The binder covered a patch of the RiboL-PSP-HEPN domain-containing protein from Pseudomonadota made up of two helical stretches, one rich in basic side chains and the other largely acidic, and two flanking loops. All structures and effects on binding described here came from a predictive model and its scoring of the interface, and none was measured.

Target sequence: MPATALSHFQQDIQRAKELKLHADSLGNSVLRDDVYRSSWMMAVGALDAYFCDAFADVLSKILNAKNKDDSVKLTDKIKSLKLPISSLLQFGSSNTSWKWRNAARELIEKDNVLSLKKVKDLFNHIMDDHNKILSKDMMENWLLNKSAKHRLMGISATEYRRLSQGDKNKKKKAMQDKLGSRYEKIIQRRHDCIHNCDRPKVSPQPISDIELEKVLEDVEFLVLSLNQHIDRNLRRHLISMGCSRTLVRRVNA

The starting design was an 88-residue minibinder: MSLAERDYDALYRKFLDLYARRGPGSDKDFYDIVFTVIWSYKMSEDQKFDLLSEMFGRIGDPALRRFFLQSLSYYDDKLYERVVRRFR

This is the structural model for those sequences.
């Protein structure tokens, strides 16, 4: 079971999908909208939990490798990682992976709201400098994916390749900004549901099956893409820190 | 025809059908089409602006015009400001 964080997310997002399917069977009503809101909140909760679980999983693997082979050289970024003292005090000498999970939760939020900027900053301590998450390079891989559903720039891969380097850079920046804004809206909606009964201004915000279907797809795409990126690049990162290929296999087992 | 052009045409035709058949309770359908345009992976920002402007320009009903703009401003302030400027 090499991807525990991913398997938990897949179970969690399936629960959100089941809530939507139930709501789809209801007549148009406030009740149906509230089941849609519950599905949305569950999906964002699944995303939040994935980041915590994935960070804890990666950090535990790195530290386990160092524990098994003292010649492994932790990067300066890992050594500079600062943990909130509250996360250490809650559990004493208990399960180390649980400590990392709790620390991640405190570090990925801004004002008690999930922040993709803080997620990026946190993971950059434990990812290779050439394989950062939510980077321009990661976004380019998404852009060149043949599935039109996940190309956020409105052009084909062929059209993109024909662009000048300057125009390519502009498109990548625009995609990164658009992706950030899109996921910020998705995440903010959970906050609105929890704290204001989805009525942050004058009346409850509209919600529909089409909107929610796209939200579920976007959350799932983000997690699957991040997990694949992390999984592909963790092995190289461990090797770059001095792990043998045998040690890499044992730590990832 | 590009995927963006096909998507543009399909959404505009869907808007025209919705507008022609509008009645009590249609607000969610207009909310959905505004959302679908804004969140399209296929259309450029200029194509989204052109499409939203064509849709908004067809709406005569003042209440529906306000609702359309509210829906737009919820998701994308920049597109909202561009459309408002065009129709001042």
């Amino acid at each position: 079971m090499p991807a525990t964080a991913l398997s938990h997310f897949q179970q969690d997002i399936q629960r959100a999908k089941e809530l939507k399917l139930h709501a789809d069977s209801l007549g148009n009503s406030v009740l149906r909208d509230d089941v849609y809101r519950s599905s949305w909140m569950m999906a964002v909760g699944a995303l939040d939990a994935y980041f915590c679980d994935a960070f804890a999983d990666v950090l535990s693997k790195i530290l386990n490798a160092k524990n098994k082979d003292d010649s492994v050289k932790l990067t300066d970024k890992i050594k500079s990682l600062k943990l909130p003292i509250s996360s250490l005090l809650q559990f004493g000498s208990s399960n180390t992976s649980w400590k990392w999970r709790n620390a991640a939760r405190e570090l990925i939020e801004k004002d008690n709201v999930l922040s993709l900027k803080k997620v990026k900053d946190l993971f950059n301590h434990i990812m290779d400098d050439h394989n950062k998450i939510l980077s321009k390079d990661m976004m380019e891989n998404w852009l060149l994916n043949k599935s039109a559903k996940h190309r956020l720039m409105g052009i084909s891969a062929t059209e993109y390749r024909r662009l000048s380097q300057g125009d390519k850079n502009k498109k990548k920046k625009a995609m990164q900004d658009k992706l950030g804004s899109r996921y910020e809206k998705i995440i903010q909606r959970r906050h609105d549901c929890i704290h204001n009964c989805d009525r942050p201004k004058v009346s409850p915000q509209p919600i529909s099956d089409i909107e929610l279907e796209k939200v579920l797809e976007d959350v799932e795409f983000l997690v699957l893409s991040l997990n694949q990126h992390i999984d592909r690049n963790l092995r190289r990162h461990l090797i770059s820190m001095g792990c043998s290929r045998t040690l890499v296999r044992r730590v990832n087992a | 025809m590009s995927l963006a052009e096909r998507d543009y045409d399909a959404l505009y035709r869907k808007f025209l059908d919705l507008y022609a058949r509008r009645g009590p309770g249609s607000d969610k359908d207009f909310y959905d089409i505004v959302f679908t345009v804004i969140w399209s992976y296929k259309m450029s920002e200029d194509q989204k602006f052109d499409l939203l402007s064509e849709m908004f320009g067809r709406i005569g009903d003042p209440a529906l015009r306000r609702f359309f703009l509210q829906s737009l401003s919820y998701y994308d302030d920049k597109l909202y400001e561009r459309v408002v400027r065009r129709f001042r």

On the target, the basic stretch ran from K178 to R189, the acidic stretch from D209 to D218, and the loop segments from R151 to G154 and K201 to S208. The binder met them mainly with helix 2, the following loop and helix 4. Each variant was made from, and compared with, the best design so far, termed the parent sequence.

## Variant 1: W39E

The helix 2 mutation W39E was far inferior by the score. W39 had rested against target R182, I186 and K214, whereas the glutamate variant could not be placed reliably. Despite the nearby positive charges, this site probably needed a broad nonpolar surface to cover the isoleucine and the aliphatic stems of the basic residues.

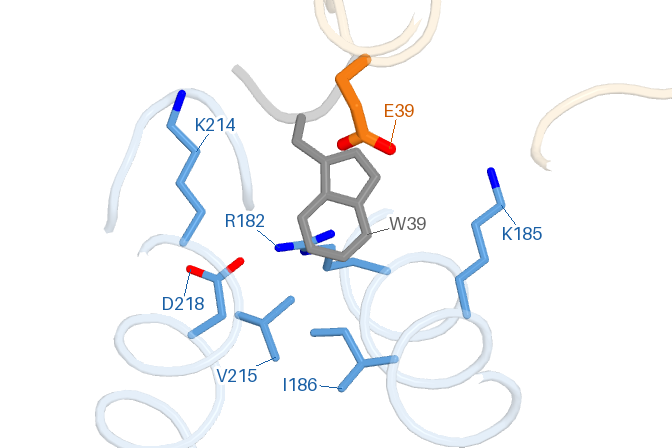
W39E, with the old side chain in gray, the new one in orange and target residues, including R182, I186 and K214, in blue. Throughout, dashed lines are the polar contacts of just the one model drawn; a bond that most other predictions lack is treated as absent in the text.

## Variant 2: Y31V and M43I

Combining Y31V in helix 2 with M43I in the following loop gave a far inferior score. Y31 had lain against target P206 and E211 and hydrogen-bonded to the latter, while M43 had only grazed target G154. The variant had no dependable binding mode. Loss of the tyrosine's reach and hydroxyl seemed the likelier cause, but the mutations were not separated.

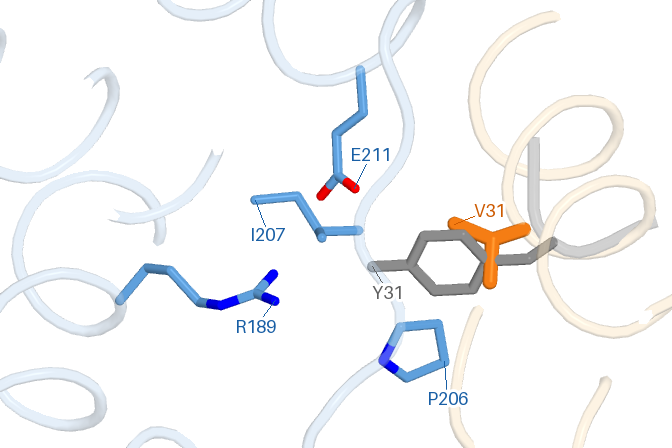
Y31V beside target R189, P206, I207 and E211.

## Variant 3: Y41E and Y75K

By the score, Y41E in the loop together with Y75K in helix 4 was inferior. Y41 had contacted target H150, R151, L152 and R182 and formed hydrogen bonds to G154 and D218, while Y75 had hydrogen-bonded to target E211. With both rings replaced by charged side chains, the binder's placement became uncertain, and neither mutation could be blamed alone.

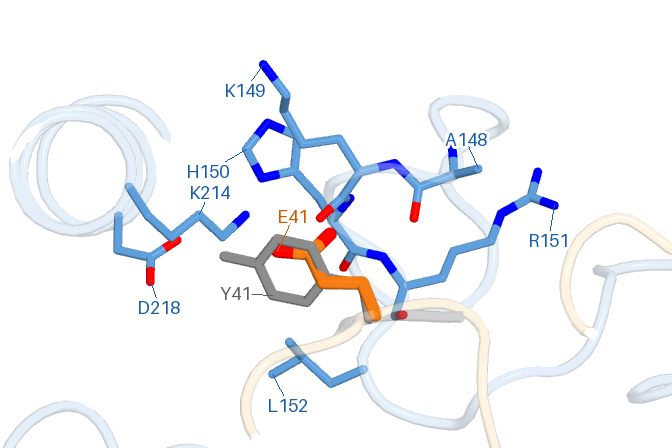
Y41E, superimposed on the parent's pose, near target H150, R151, L152 and D218.

## Variant 4: Y41W

Y41W was far superior by the score and entered the parent sequence. Tryptophan kept the contacts with target L152 and R182, added K178 and L179, and formed a backbone hydrogen bond to K178, while the bonds to G154 and D218 disappeared. The larger ring plausibly bridged the target's loop and basic helix more effectively.

The whole binder also shifted. Its K28 exchanged a salt bridge with target D33 for one with D209 and moved away from the like-charged R32. Binder L3 and Y74 gained contacts with target R151 and P206, respectively, and binder E45 lost its salt bridge to K178.

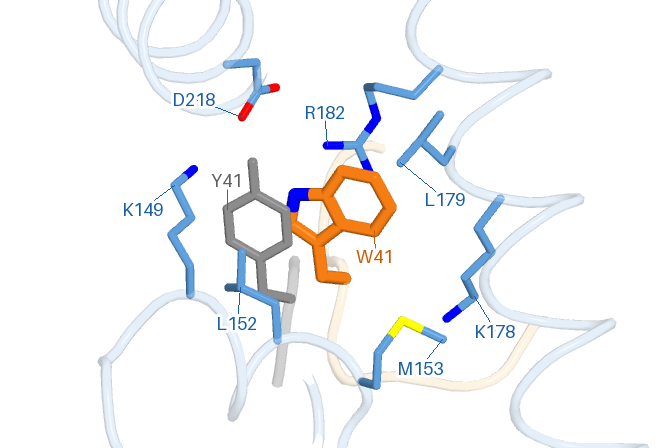
Y41W among target L152, K178, L179 and R182.

## Variant 5: D32F

The score rated D32F, in helix 2, far inferior. D32 had hydrogen-bonded to target S208 and leaned against I210, despite lying near the acidic D209. Phenylalanine removed that like-charge pairing, yet no well-defined complex was predicted. A bulky ring unable to hydrogen-bond was presumably a poor match for this partly polar site.

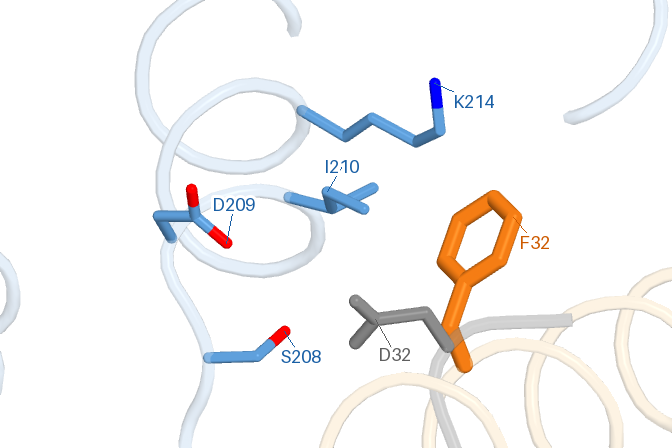
D32F next to target S208, D209, I210 and K214.

## Variant 6: T36L and Y74W

T36L in helix 2 and Y74W in helix 4 were jointly superior by the score, and both were carried forward. T36 had only brushed target I210 and K214, whereas leucine settled against I210. W74 extended the tyrosine's contact with target P206 to K201 and Q205. Elsewhere, binder Y75 gained a hydrogen bond to Q205, binder D76 gained a salt bridge to K185, and binder L3 left R151. Added nonpolar contact at either mutated position could have accounted for the gain.

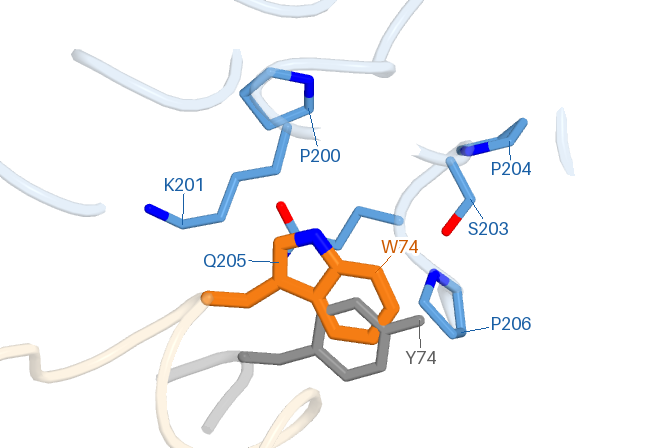
Y74W alongside target K201, S203, Q205 and P206.

## Variant 7: Q70N

Shortening a helix 4 side chain through Q70N made the design far inferior by the score. Q70 had made only marginal contact with target S203, and asparagine had no consistent partner. Binder Y75 also lost its hydrogen bonds to target R189 and Q205. This suggested an indirect disturbance of helix 4, although the contacts did not explain the size of the drop.

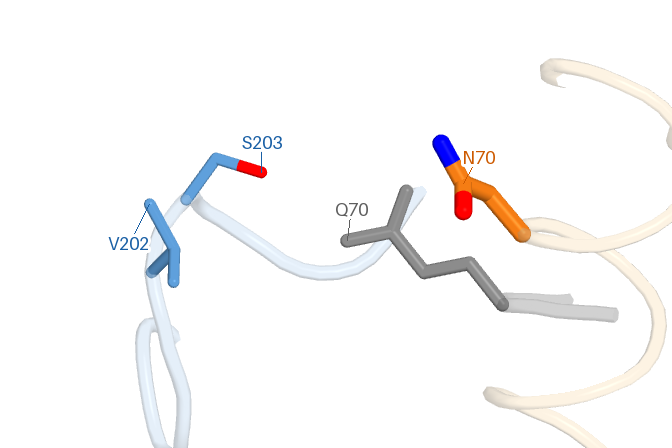
Q70N near target V202 and S203.

## Variant 8: Y75I

Y75I, in helix 4, proved superior by the score and was retained. Tyrosine had hydrogen-bonded to target R189, Q205 and E211, with a further backbone bond to K185, whereas isoleucine merely skimmed K185. The contacts therefore did not account for the gain. One possibility was that accommodating the tyrosine among polar residues cost more than its bonds returned.

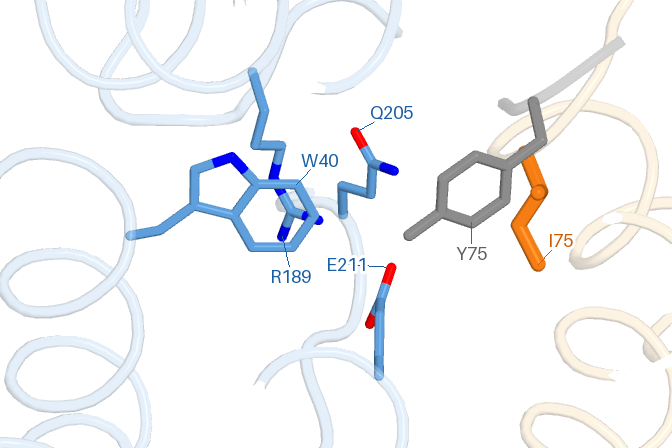
Y75I with target W40, R189, Q205 and E211.

## Variant 9: W74Y

The reversion W74Y was about equivalent by the score, so the parent sequence kept W74. Tyrosine covered the same target residues, K201, Q205 and P206, and added a hydrogen bond to the S203 backbone. This hinted that T36L had supplied much of the gain in variant 6, although binder position 75 had changed in the meantime.

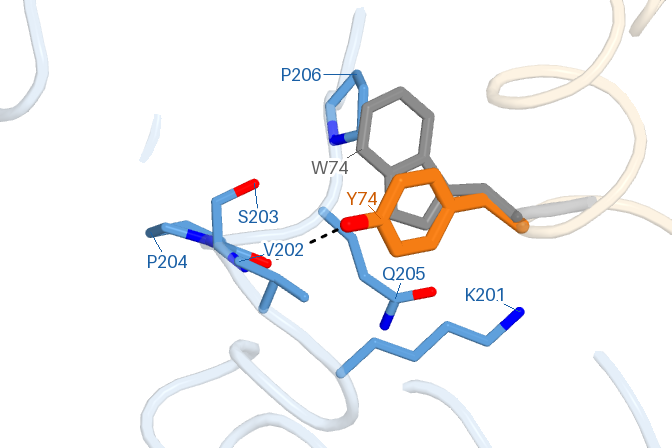
W74Y beside the target loop from K201 to P206.

## Variant 10: W74E

With W74E, the design was far inferior by the score. Glutamate gave up the contacts with target K201, Q205 and P206 and made only a backbone hydrogen bond to K185. Binder W39 also lost a hydrogen bond to target D218. A carboxylate may have been too costly to desolvate against this proline-containing loop, even with a lysine nearby.

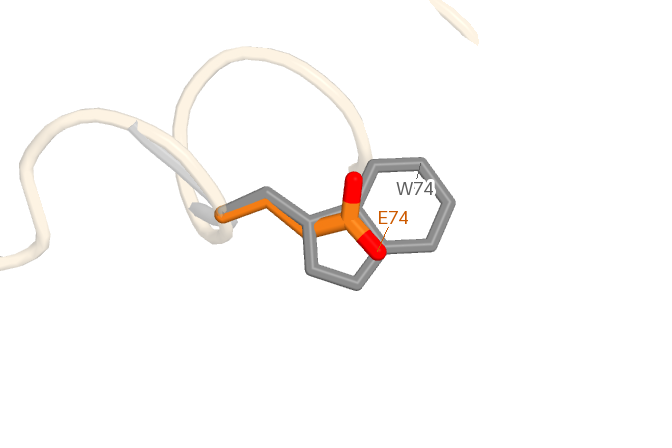
W74E, with the parent binder superimposed on the new pose and no target residue close enough to be drawn.

## Variant 11: W74N

W74N scored roughly level with the parent sequence and was not adopted. Asparagine made only glancing contact with target Q205 and P206, in place of the tryptophan's fuller coverage. A ring thus appeared dispensable here, which pointed to charge rather than lost bulk as the problem with glutamate.

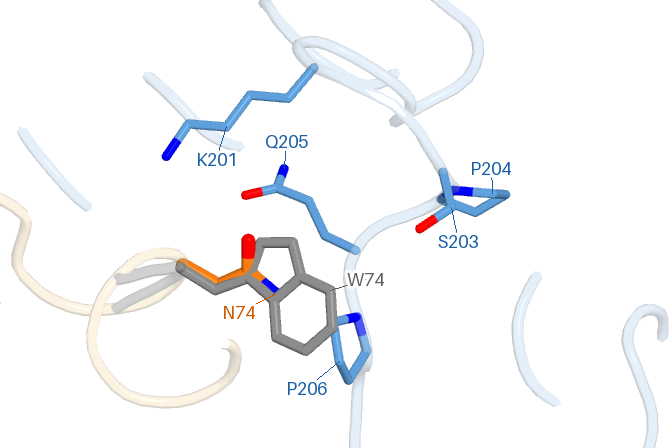
W74N near target K201, S203, Q205 and P206.

## Variant 12: I75M

I75M left the score essentially unchanged, and I75 stayed. Like isoleucine, methionine scarcely reached target K185, and it added only a light touch on Q205. Either nonpolar side chain seemed adequate at this edge of the interface.

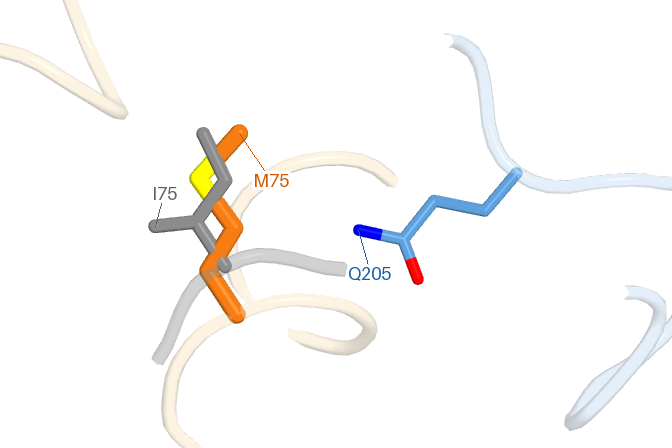
I75M beside target Q205.

## Variant 13: D32N and K78E

The pairing of D32N in helix 2 with K78E in helix 5 was inferior by the score. Asparagine preserved the hydrogen bond to target S208 and the contact with I210 while removing the like charge near D209. Binder position 78 had no persistent target contact before or after. The contacts offered no explanation for the decline, which could have come from either mutation.

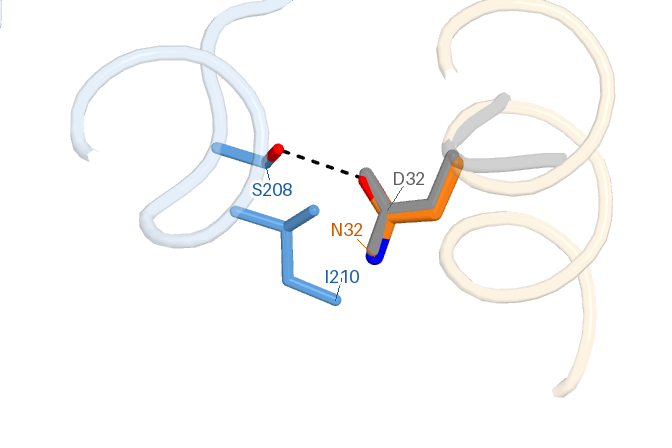
D32N next to target S208 and I210.

## Variant 14: W41L

The loop mutation W41L gave an inferior score. Leucine kept the contacts with target L152 and R182 and the backbone hydrogen bond to K178, and it picked up M153, while binder L3 gained target I155. However, it no longer packed against K178 and L179. Like the original tyrosine, it apparently covered the basic helix less well than tryptophan.

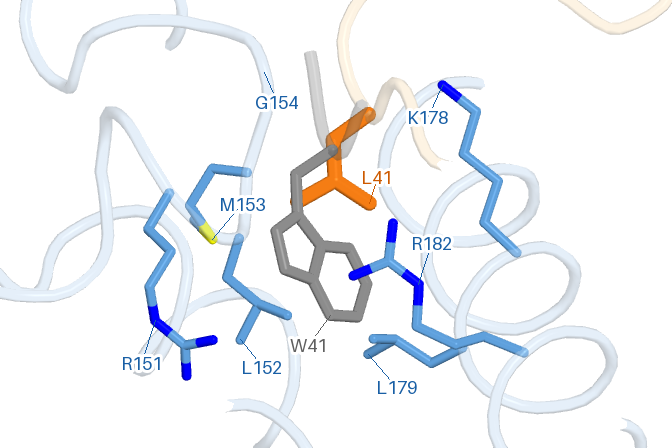
W41L among target L152, M153, K178, L179 and R182.

## Variant 15: D76Y

D76Y, in the loop after helix 4, was far inferior by the score. Aspartate had lain against target K185 and formed a salt bridge with it, whereas tyrosine hardly met that lysine. The neighboring bridge from binder D77 to target K201 also disappeared. A new contact between binder F35 and target I210 apparently did not offset the loss of these charge pairs.

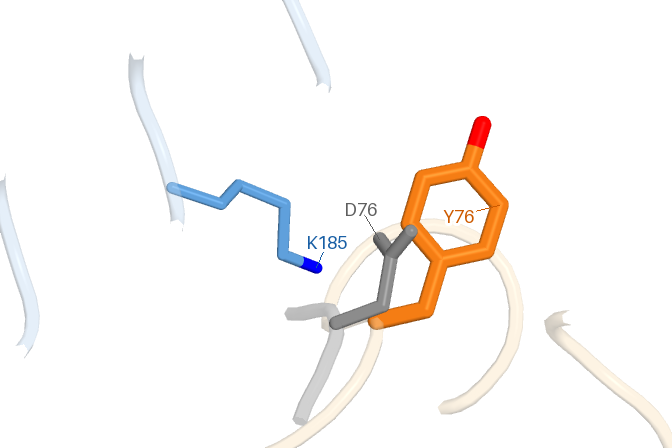
D76Y beside target K185.

## The best design and the target's preferences

Variant 8 was the best design overall, carrying T36L, Y41W, Y74W and Y75I. It was far superior to the starting design by the score, and its interface was predicted with confidence.

Final sequence: MSLAERDYDALYRKFLDLYARRGPGSDKDFYDIVFLVIWSWKMSEDQKFDLLSEMFGRIGDPALRRFFLQSLSWIDDKLYERVVRRFR

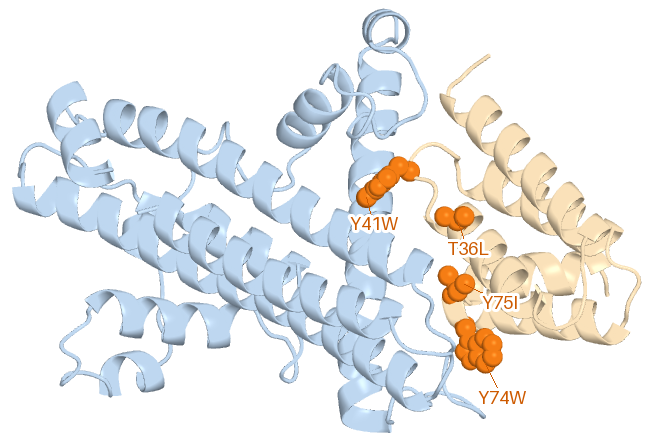
The final complex, with the target in pale blue, the binder in pale orange and the side chains that differ from the start as orange spheres.

The predictions favored an aromatic core on helix 2 and its following loop. Binder W39 lay against target R182, K185 and I186, and W41 spanned L152, K178, L179 and R182, outscoring both tyrosine and leucine. Binder Y31, F35 and L36 extended this surface over target P206, I210, E211 and K214, although none was tested alone.

Around that core, the predictions favored matched polar partners, most clearly binder D32 with target S208 and binder D76 with target K185. Binder K28 and D77 formed further salt bridges, to D209 and K201, but were never varied. Helix 4 allowed some latitude, accepting tryptophan, tyrosine or asparagine at position 74 and isoleucine or methionine at 75. For predicted binding, the clearest things to avoid were glutamate at binder positions 39 and 74, aromatic replacements for D32 and D76, and shortening Q70 to asparagine.